The target is a bacterial protein of the YlxR family. The site addressed by this nanobody combines short helical stretches and neighbouring loops with the target's C-terminus.

Target sequence: MCASRSSSPAGNSRCARRKRLPKPRKRSPRSPIRRCAACRRAAPKSELIRFARDPQTLQVQFDPQQNLPGRGAYLCPNPDCFRLAHKRKSLERTLKVKVDERVIMAAQAELF

Starting nanobody: EVQLVESGGGLVQPGGSLTLSCAASGSTSSISLMAWYRQAPGKKRELVAGILESGVTIYMDSVKGRFTISRDNAKNSVYLQMNSLRAEDTAVYYCAANKGPRFKNPDYWGQGTLVTVSS

Folding the sequences together gives this model.
Amino acid sequence: MCASRSSSPAGNSRCARRKRLPKPRKRSPRSPIRRCAACRRAAPKSELIRFARDPQTLQVQFDPQQNLPGRGAYLCPNPDCFRLAHKRKSLERTLKVKVDERVIMAAQAELF
Amino acid sequence: EVQLVESGGGLVQPGGSLTLSCAASGSTSSISLMAWYRQAPGKKRELVAGILESGVTIYMDSVKGRFTISRDNAKNSVYLQMNSLRAEDTAVYYCAANKGPRFKNPDYWGQGTLVTVSS
């Protein structure tokens, strides 16, 4: 408890830990990590393409600003991943609803 | 504002290799994706390869296994190593940059560098 004698001073109030260190300065917040639904690669959310399932209608929409409510699924900005996601229904599996293929195709046309 | 300057184009024989460079200057902290495009005579400009801020690379099928994109953050530069060049690779190559993970309609373009693959 009070500690490892090697690092603890003999203390009157309590086993002092190493003197209270200043909190490390925080770097800018980093984007959370998500996985591509098609290739499963982990990447910062800011580098991925989001599709959102509306929590009320359960309709899936392309969400390029990443600000729509609801459950999200992500793809790499890579035509291979869009092709795989369409073929394997990767967005549908992640979001657990049907996805209109026109949503995927329109997103691909806007990105590439 | 960002400025992109390409270099390294030239004449090369089929099967040969060439390295293109793109130096970025200005307010580069807003760039999330850099890419190479090319435009052959009489054709539309097409995406070749891209690289994200994290270093993840993307390649179009026509160049997979032959081209390698890389970046040097210290120099704010992106490179395209082109190997096994073919006549069909003849084009003006453009460096491009975008503020989001989107290739279409890049926010910034370079002026282009000509690559000619000919016997």

All structures and outcomes here are computed, not measured. Numbering runs sequentially along each chain, without an antibody scheme.

At the start, CDR2 gathers around target E47: L52 lies against it, while the E53 backbone and S54 hydrogen-bond to it. Binder I58 and M60 rest on target N78 and P79, and framework D61 and K64 form salt bridges with target R83 and D80. In CDR3, P101 touches target E47 and P77, while R102, F103 and K104 meet the target's last residues, A109 to F112. Each round modifies the best design so far, which I call the template.

Relative to the starting template, S54Y+T57W+K104M makes the predicted interaction much weaker. The variant cannot be placed reliably, so we know only what the old side chains do: S54 hydrogen-bonds to target E47, T57 grazes target R41, and K104 holds the target's C-terminus. Two polar anchors change together, and the blame cannot be divided.

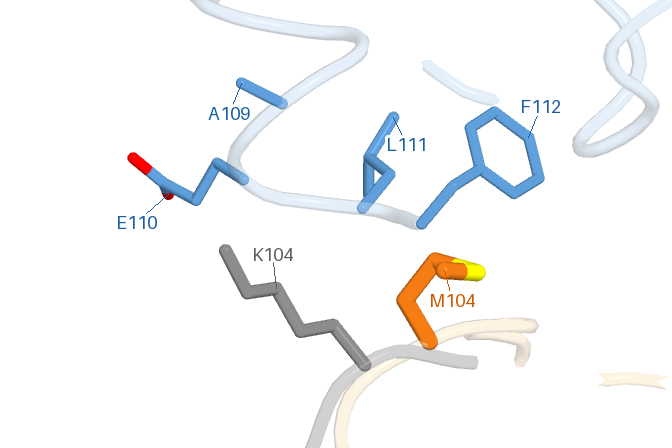
K104M laid onto the template's pose, with the old side chain in gray, the new one in orange and target A109 to F112 in blue. Dashes in these pictures mark polar contacts in a single prediction; a bond that most other predictions lack is treated as absent in the text.

For E53D, the computed effect on binding is unfavorable. The backbone hydrogen bond to target E47 survives, but the shorter side chain puts its carboxylate near that glutamate, and binder F103 loses target P77. Repulsion between the two acids is the likely cost.

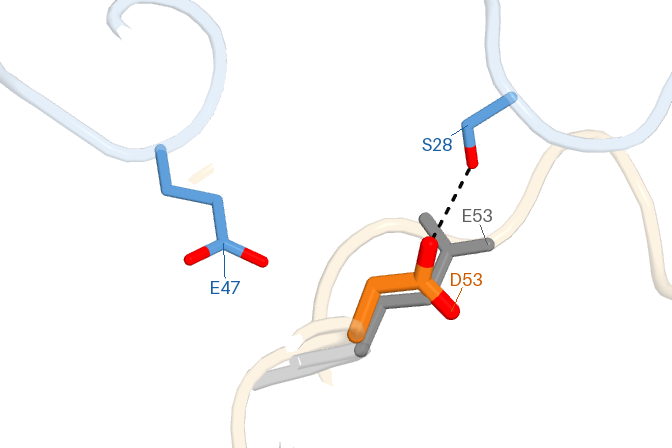
E53D with target S28 and E47.

The modelled interaction between the target and the K104I variant suffers. The lysine lies along target E110, L111 and F112, hydrogen-bonds to the A109 backbone, and pairs its own backbone with that of L111. Isoleucine gives no dependable pose, plausibly because a short, branched hydrocarbon has neither the reach nor the polar tip.

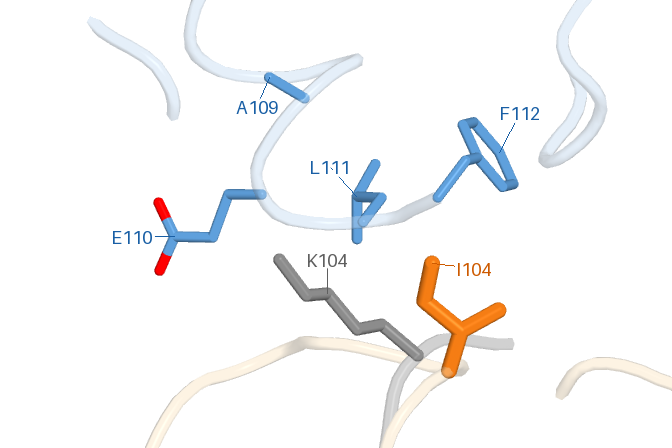
K104I beside target A109, E110, L111 and F112.

Taken on its own, K104Y appears to disfavor binding in the prediction. Again no trustworthy arrangement replaces the lysine's contacts. Tyrosine is long and can donate a hydrogen bond, so I suspect that flexibility or positive charge also matters here.

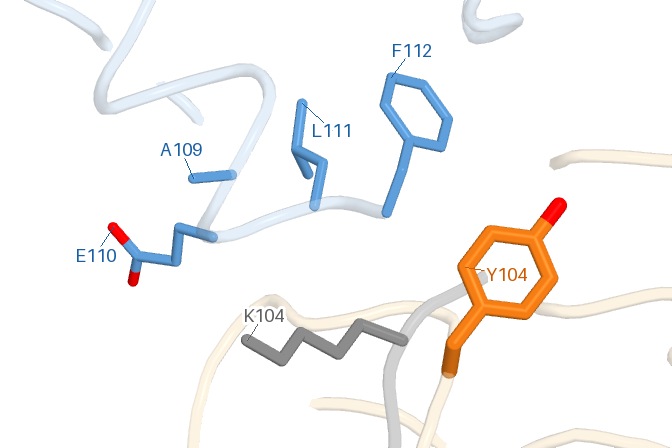
K104Y beside target A109 to F112.

With V56Y, the binder is predicted to grip the target far better. Valine only brushes target R41, whereas tyrosine lies against R41, C76 and N78 and hydrogen-bonds to N78. The ring seems to fill unused space while supplying a polar partner. Elsewhere, binder P101 gains target I49 and binder F103 gives up target P77. This variant becomes the template.

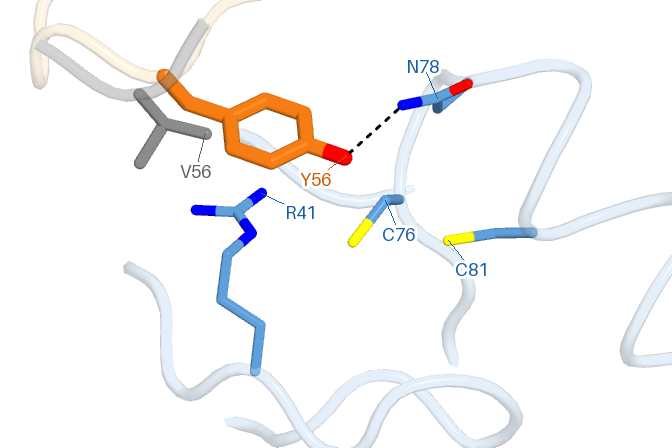
V56Y among target R41, C76, N78 and C81.

Against that template, L52Y+F103L+K104T makes the computed interaction much weaker. Y52 keeps the leucine's contacts with target E47 and P77. L103 and T104 still touch the target's C-terminus, but both backbone hydrogen bonds to L111 disappear, as does the bond to A109. CDR2 shifts too, with Y56 trading its packing against target C76 and N78 for P77. The lost hydrogen bonds are a plausible cause, though no replacement is isolated.

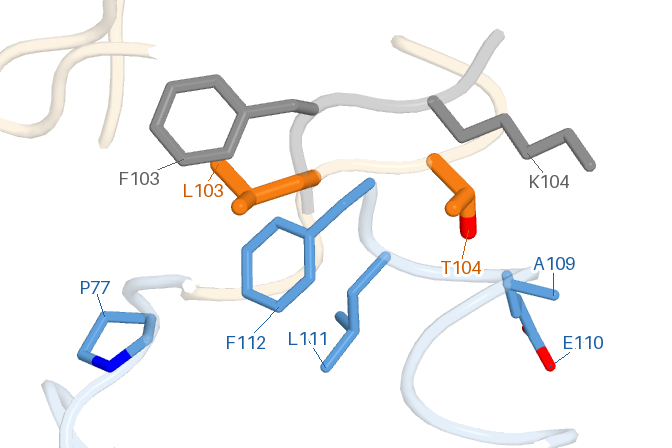
K104T and F103L with target P77 and A109 to F112.

The prediction for L52H+R102Y is strongly unfavorable. In the template, L52 covers target E47 and P77, and R102 leans on target L111. The variant has no reliable pose, so contacts cannot tell us whether the more polar histidine or the loss of arginine is responsible.

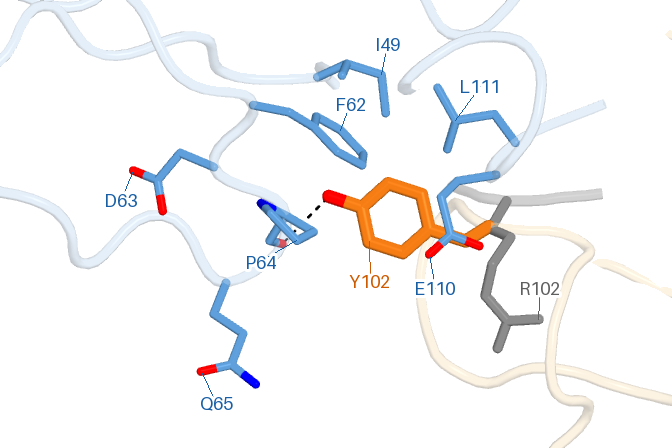
R102Y with target I49, F62 to Q65, E110 and L111.

The predicted interaction of the Y56P+I58V variant suffers badly. Proline keeps only target R41, giving up the tyrosine's contacts with C76 and N78, while V58 still reaches target N78. Binder L52 also loses target E47, and binder M60 loses target P79. Removing the aromatic ring and constraining the backbone looks like the larger disturbance.

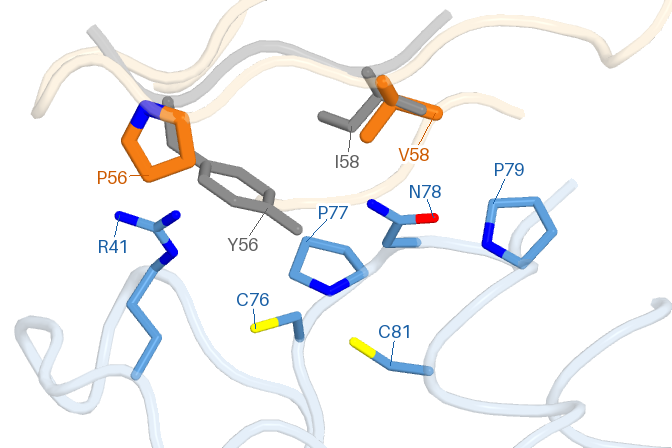
Y56P and I58V with target R41, C76 to P79 and C81.

Taken together, Y56F+P101G+K104E appears to disfavor modelled binding heavily. No convincing pose emerges. The replacements remove the hydroxyl beside target N78, the proline ring against target E47, I49 and P77, and the positive charge at the target's acidic end. Any of these could hurt.

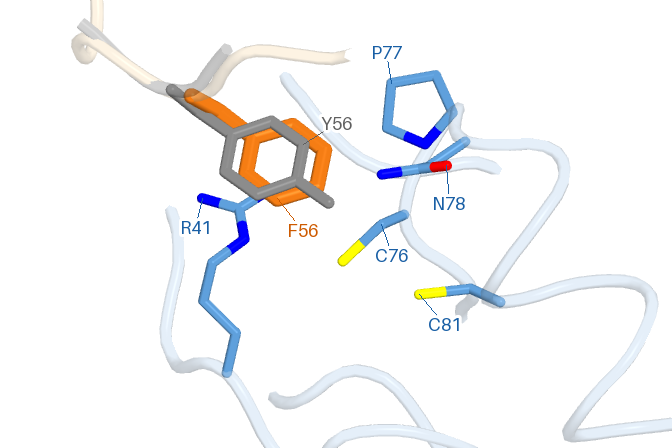
Y56F laid onto the template's pose, with target R41, C76, P77, N78 and C81.

With E53H+R102F+K104Y, the binder is expected to grip far worse. It adopts a different pose, in which H53 lacks even the glutamate's glancing contact with target E47. F102 leaves target L111 for F82, R83, H86 and Q108, while Y104 meets target P79 and F112 and makes a backbone hydrogen bond to R83. These contacts apparently do not repay the loss of the original C-terminal pairing.

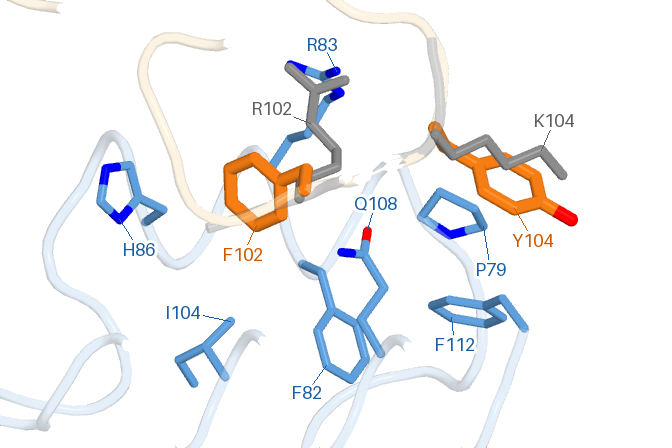
K104Y and R102F, with the template laid onto the new pose, near target P79, F82, R83, H86, Q108 and F112.

Compared with the template, L52H+Y56E+F103L makes the predicted interaction much weaker. The complex is too uncertain to read. Two aromatic rings are gone, one from target R41, C76 and N78 and the other from target F112, along with the leucine over target E47 and P77. Any attraction between E56 and target R41 seems insufficient to compensate.

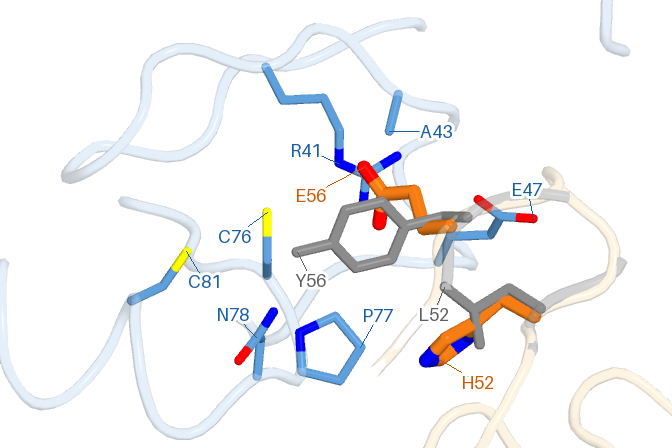
Y56E and L52H laid onto the template's pose, near target R41, E47 and C76 to N78.

For L52S+R102I+K104H, the computed verdict is strongly unfavorable. There is no dependable pose to inspect. Serine offers less surface to target E47 and P77, isoleucine alters the contact with target L111, and histidine lacks the lysine's reach toward target A109. The result fits the earlier sensitivity of binder position 104 without isolating it.

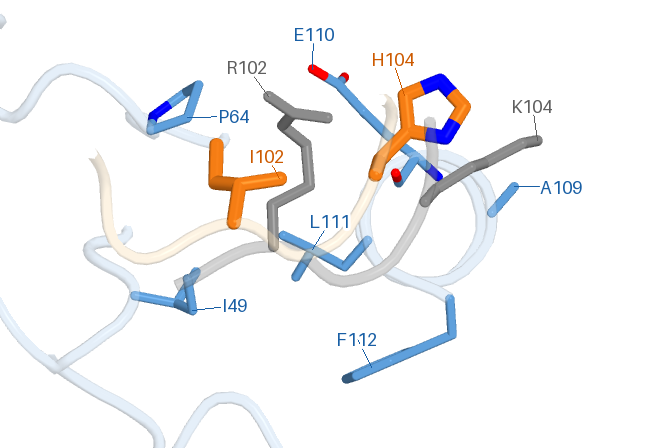
K104H and R102I with target I49, P64 and A109 to F112.

The modelled interaction between the target and the S30G variant is essentially unaffected. Neither serine nor glycine makes a lasting target contact at this CDR1 position, and the template stays as it is.

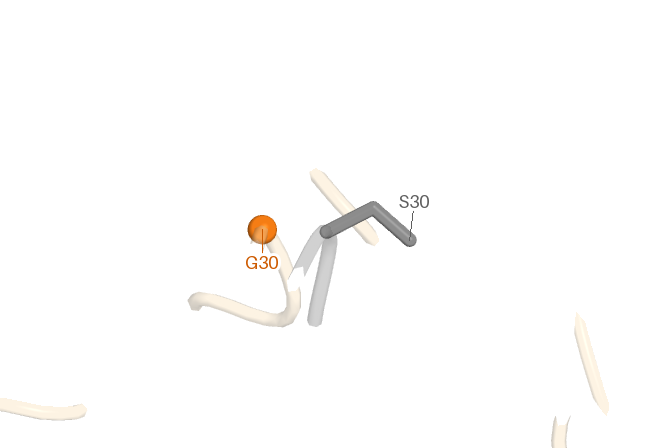
S30G, with no target residue near enough to draw.

As a set, L52F+Y56L+R102Y appears to disfavor predicted binding. F52 retains target E47 and P77, and Y102 spreads from target L111 onto I49, F62, P64 and E110. However, L56 touches only target R41, binder P101 loses target P77, and binder K104 no longer packs against target L111. Extra contact at the edge does not seem to replace what is lost at the centre.

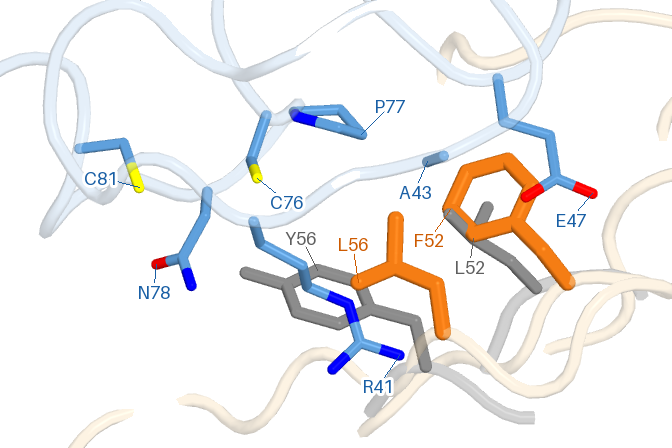
Y56L and L52F near target R41, E47 and C76 to N78.

With L52T+S54G, the modelled binder grips the target worse. Threonine exchanges the leucine's packing against target E47 and P77 for a hydrogen bond to E47. Glycine keeps the backbone bond to that glutamate but loses the one from the serine hydroxyl. One hydrogen bond thus replaces another while nonpolar cover is lost, which may explain the decline.

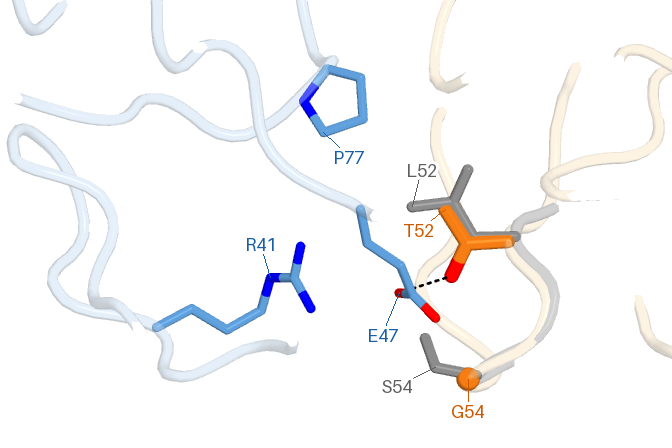
L52T and S54G with target R41, E47 and P77.

Relative to the template, S30G+K99S makes the predicted interaction stronger. Neither position holds a steady target contact before or after, although binder D61 regains its salt bridge with target R83. Since S30G alone is neutral, the gain points to K99S or to the combination. An effect on CDR3 conformation is possible, but the contacts do not establish a mechanism. Both replacements enter the template.

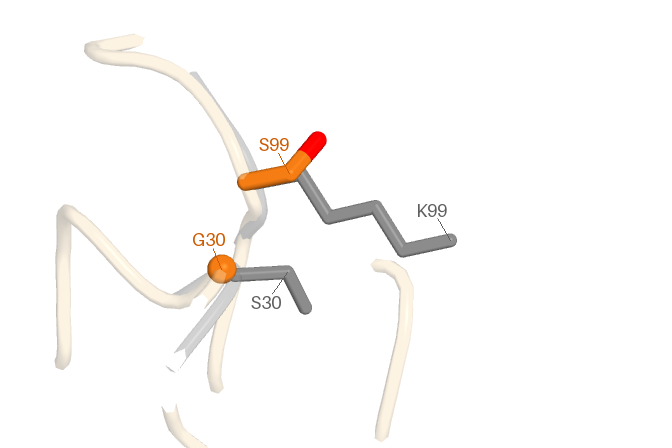
S30G and K99S, with no target residue near enough to draw.

For S32I+E53K+I58V, the computed effect on binding is favorable. I32 brings CDR1 against target E47, where serine makes no steady contact. K53 forms a backbone hydrogen bond to that glutamate, which the template's E53 only grazes, and V58 preserves the contact with target N78. Added packing and the removal of an acid near target E47 both make sense, though K53 shows no salt bridge and the credit cannot be assigned. All three are carried forward.

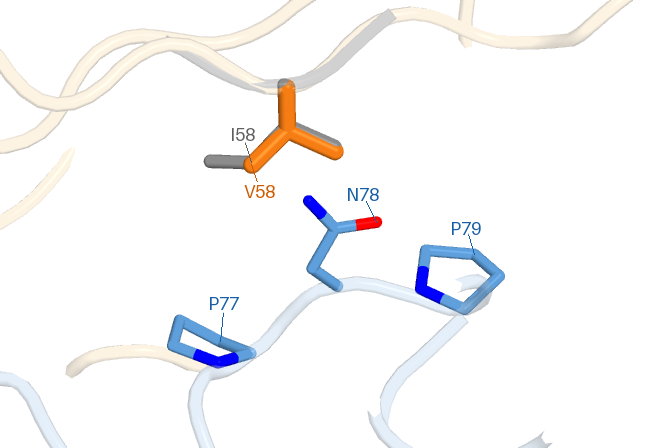
I58V beside target P77, N78 and P79.

The predicted interaction of the K104F variant suffers severely. Phenylalanine cannot reproduce the lysine's side-chain hydrogen bond to target A109, and no reliable pose remains. Even with the improved template, a hydrophobic ring seems a poor substitute beside target E110, L111 and F112.

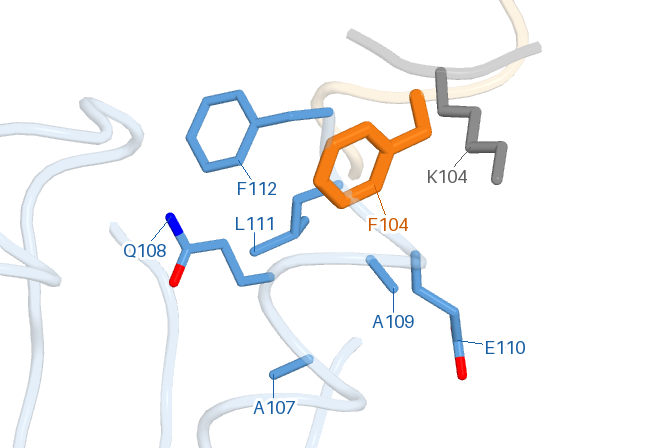
K104F laid onto the template's pose, with target A107 to F112.

The best design of the series carries S30G+S32I+E53K+V56Y+I58V+K99S. It is predicted to bind far better than the starting nanobody, and its interface is modelled with confidence.

Final sequence: EVQLVESGGGLVQPGGSLTLSCAASGSTSGIILMAWYRQAPGKKRELVAGILKSGYTVYMDSVKGRFTISRDNAKNSVYLQMNSLRAEDTAVYYCAANSGPRFKNPDYWGQGTLVTVSS

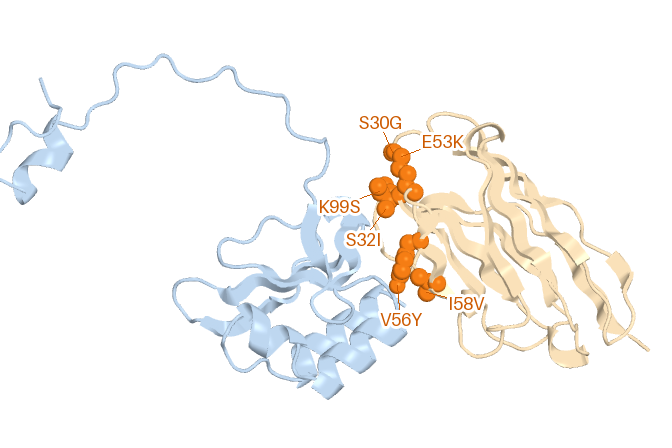
The whole final complex, with the target in pale blue, the binder in pale orange and side chains that differ from the start as orange spheres.

The predictions favor a binder that holds three neighbouring parts of this target. At the target's C-terminus, they favor F103 and K104 pairing their backbones with target L111, and a long, flexible, positive side chain at binder position 104 reaching the backbone of target A109. Isoleucine, tyrosine and phenylalanine each do worse there on their own. Against target R41, C76 and N78, they favor tyrosine at binder position 56, which offers both a broad ring and a hydrogen bond and gives the clearest gain from a single replacement.

Around target E47, the preferred arrangement combines nonpolar cover from binder I32, L52 and P101 with hydrogen bonds from S54 and the backbone of K53. Binder V58, M60 and K64 extend the interface over target N78, P79 and D80, and serine at binder position 99, alongside G30, appears to help indirectly. The predictions argue against placing a short acidic side chain beside target E47, stripping the ring from binder position 56, or trading the C-terminal hydrogen bonds for more hydrophobic bulk in CDR3.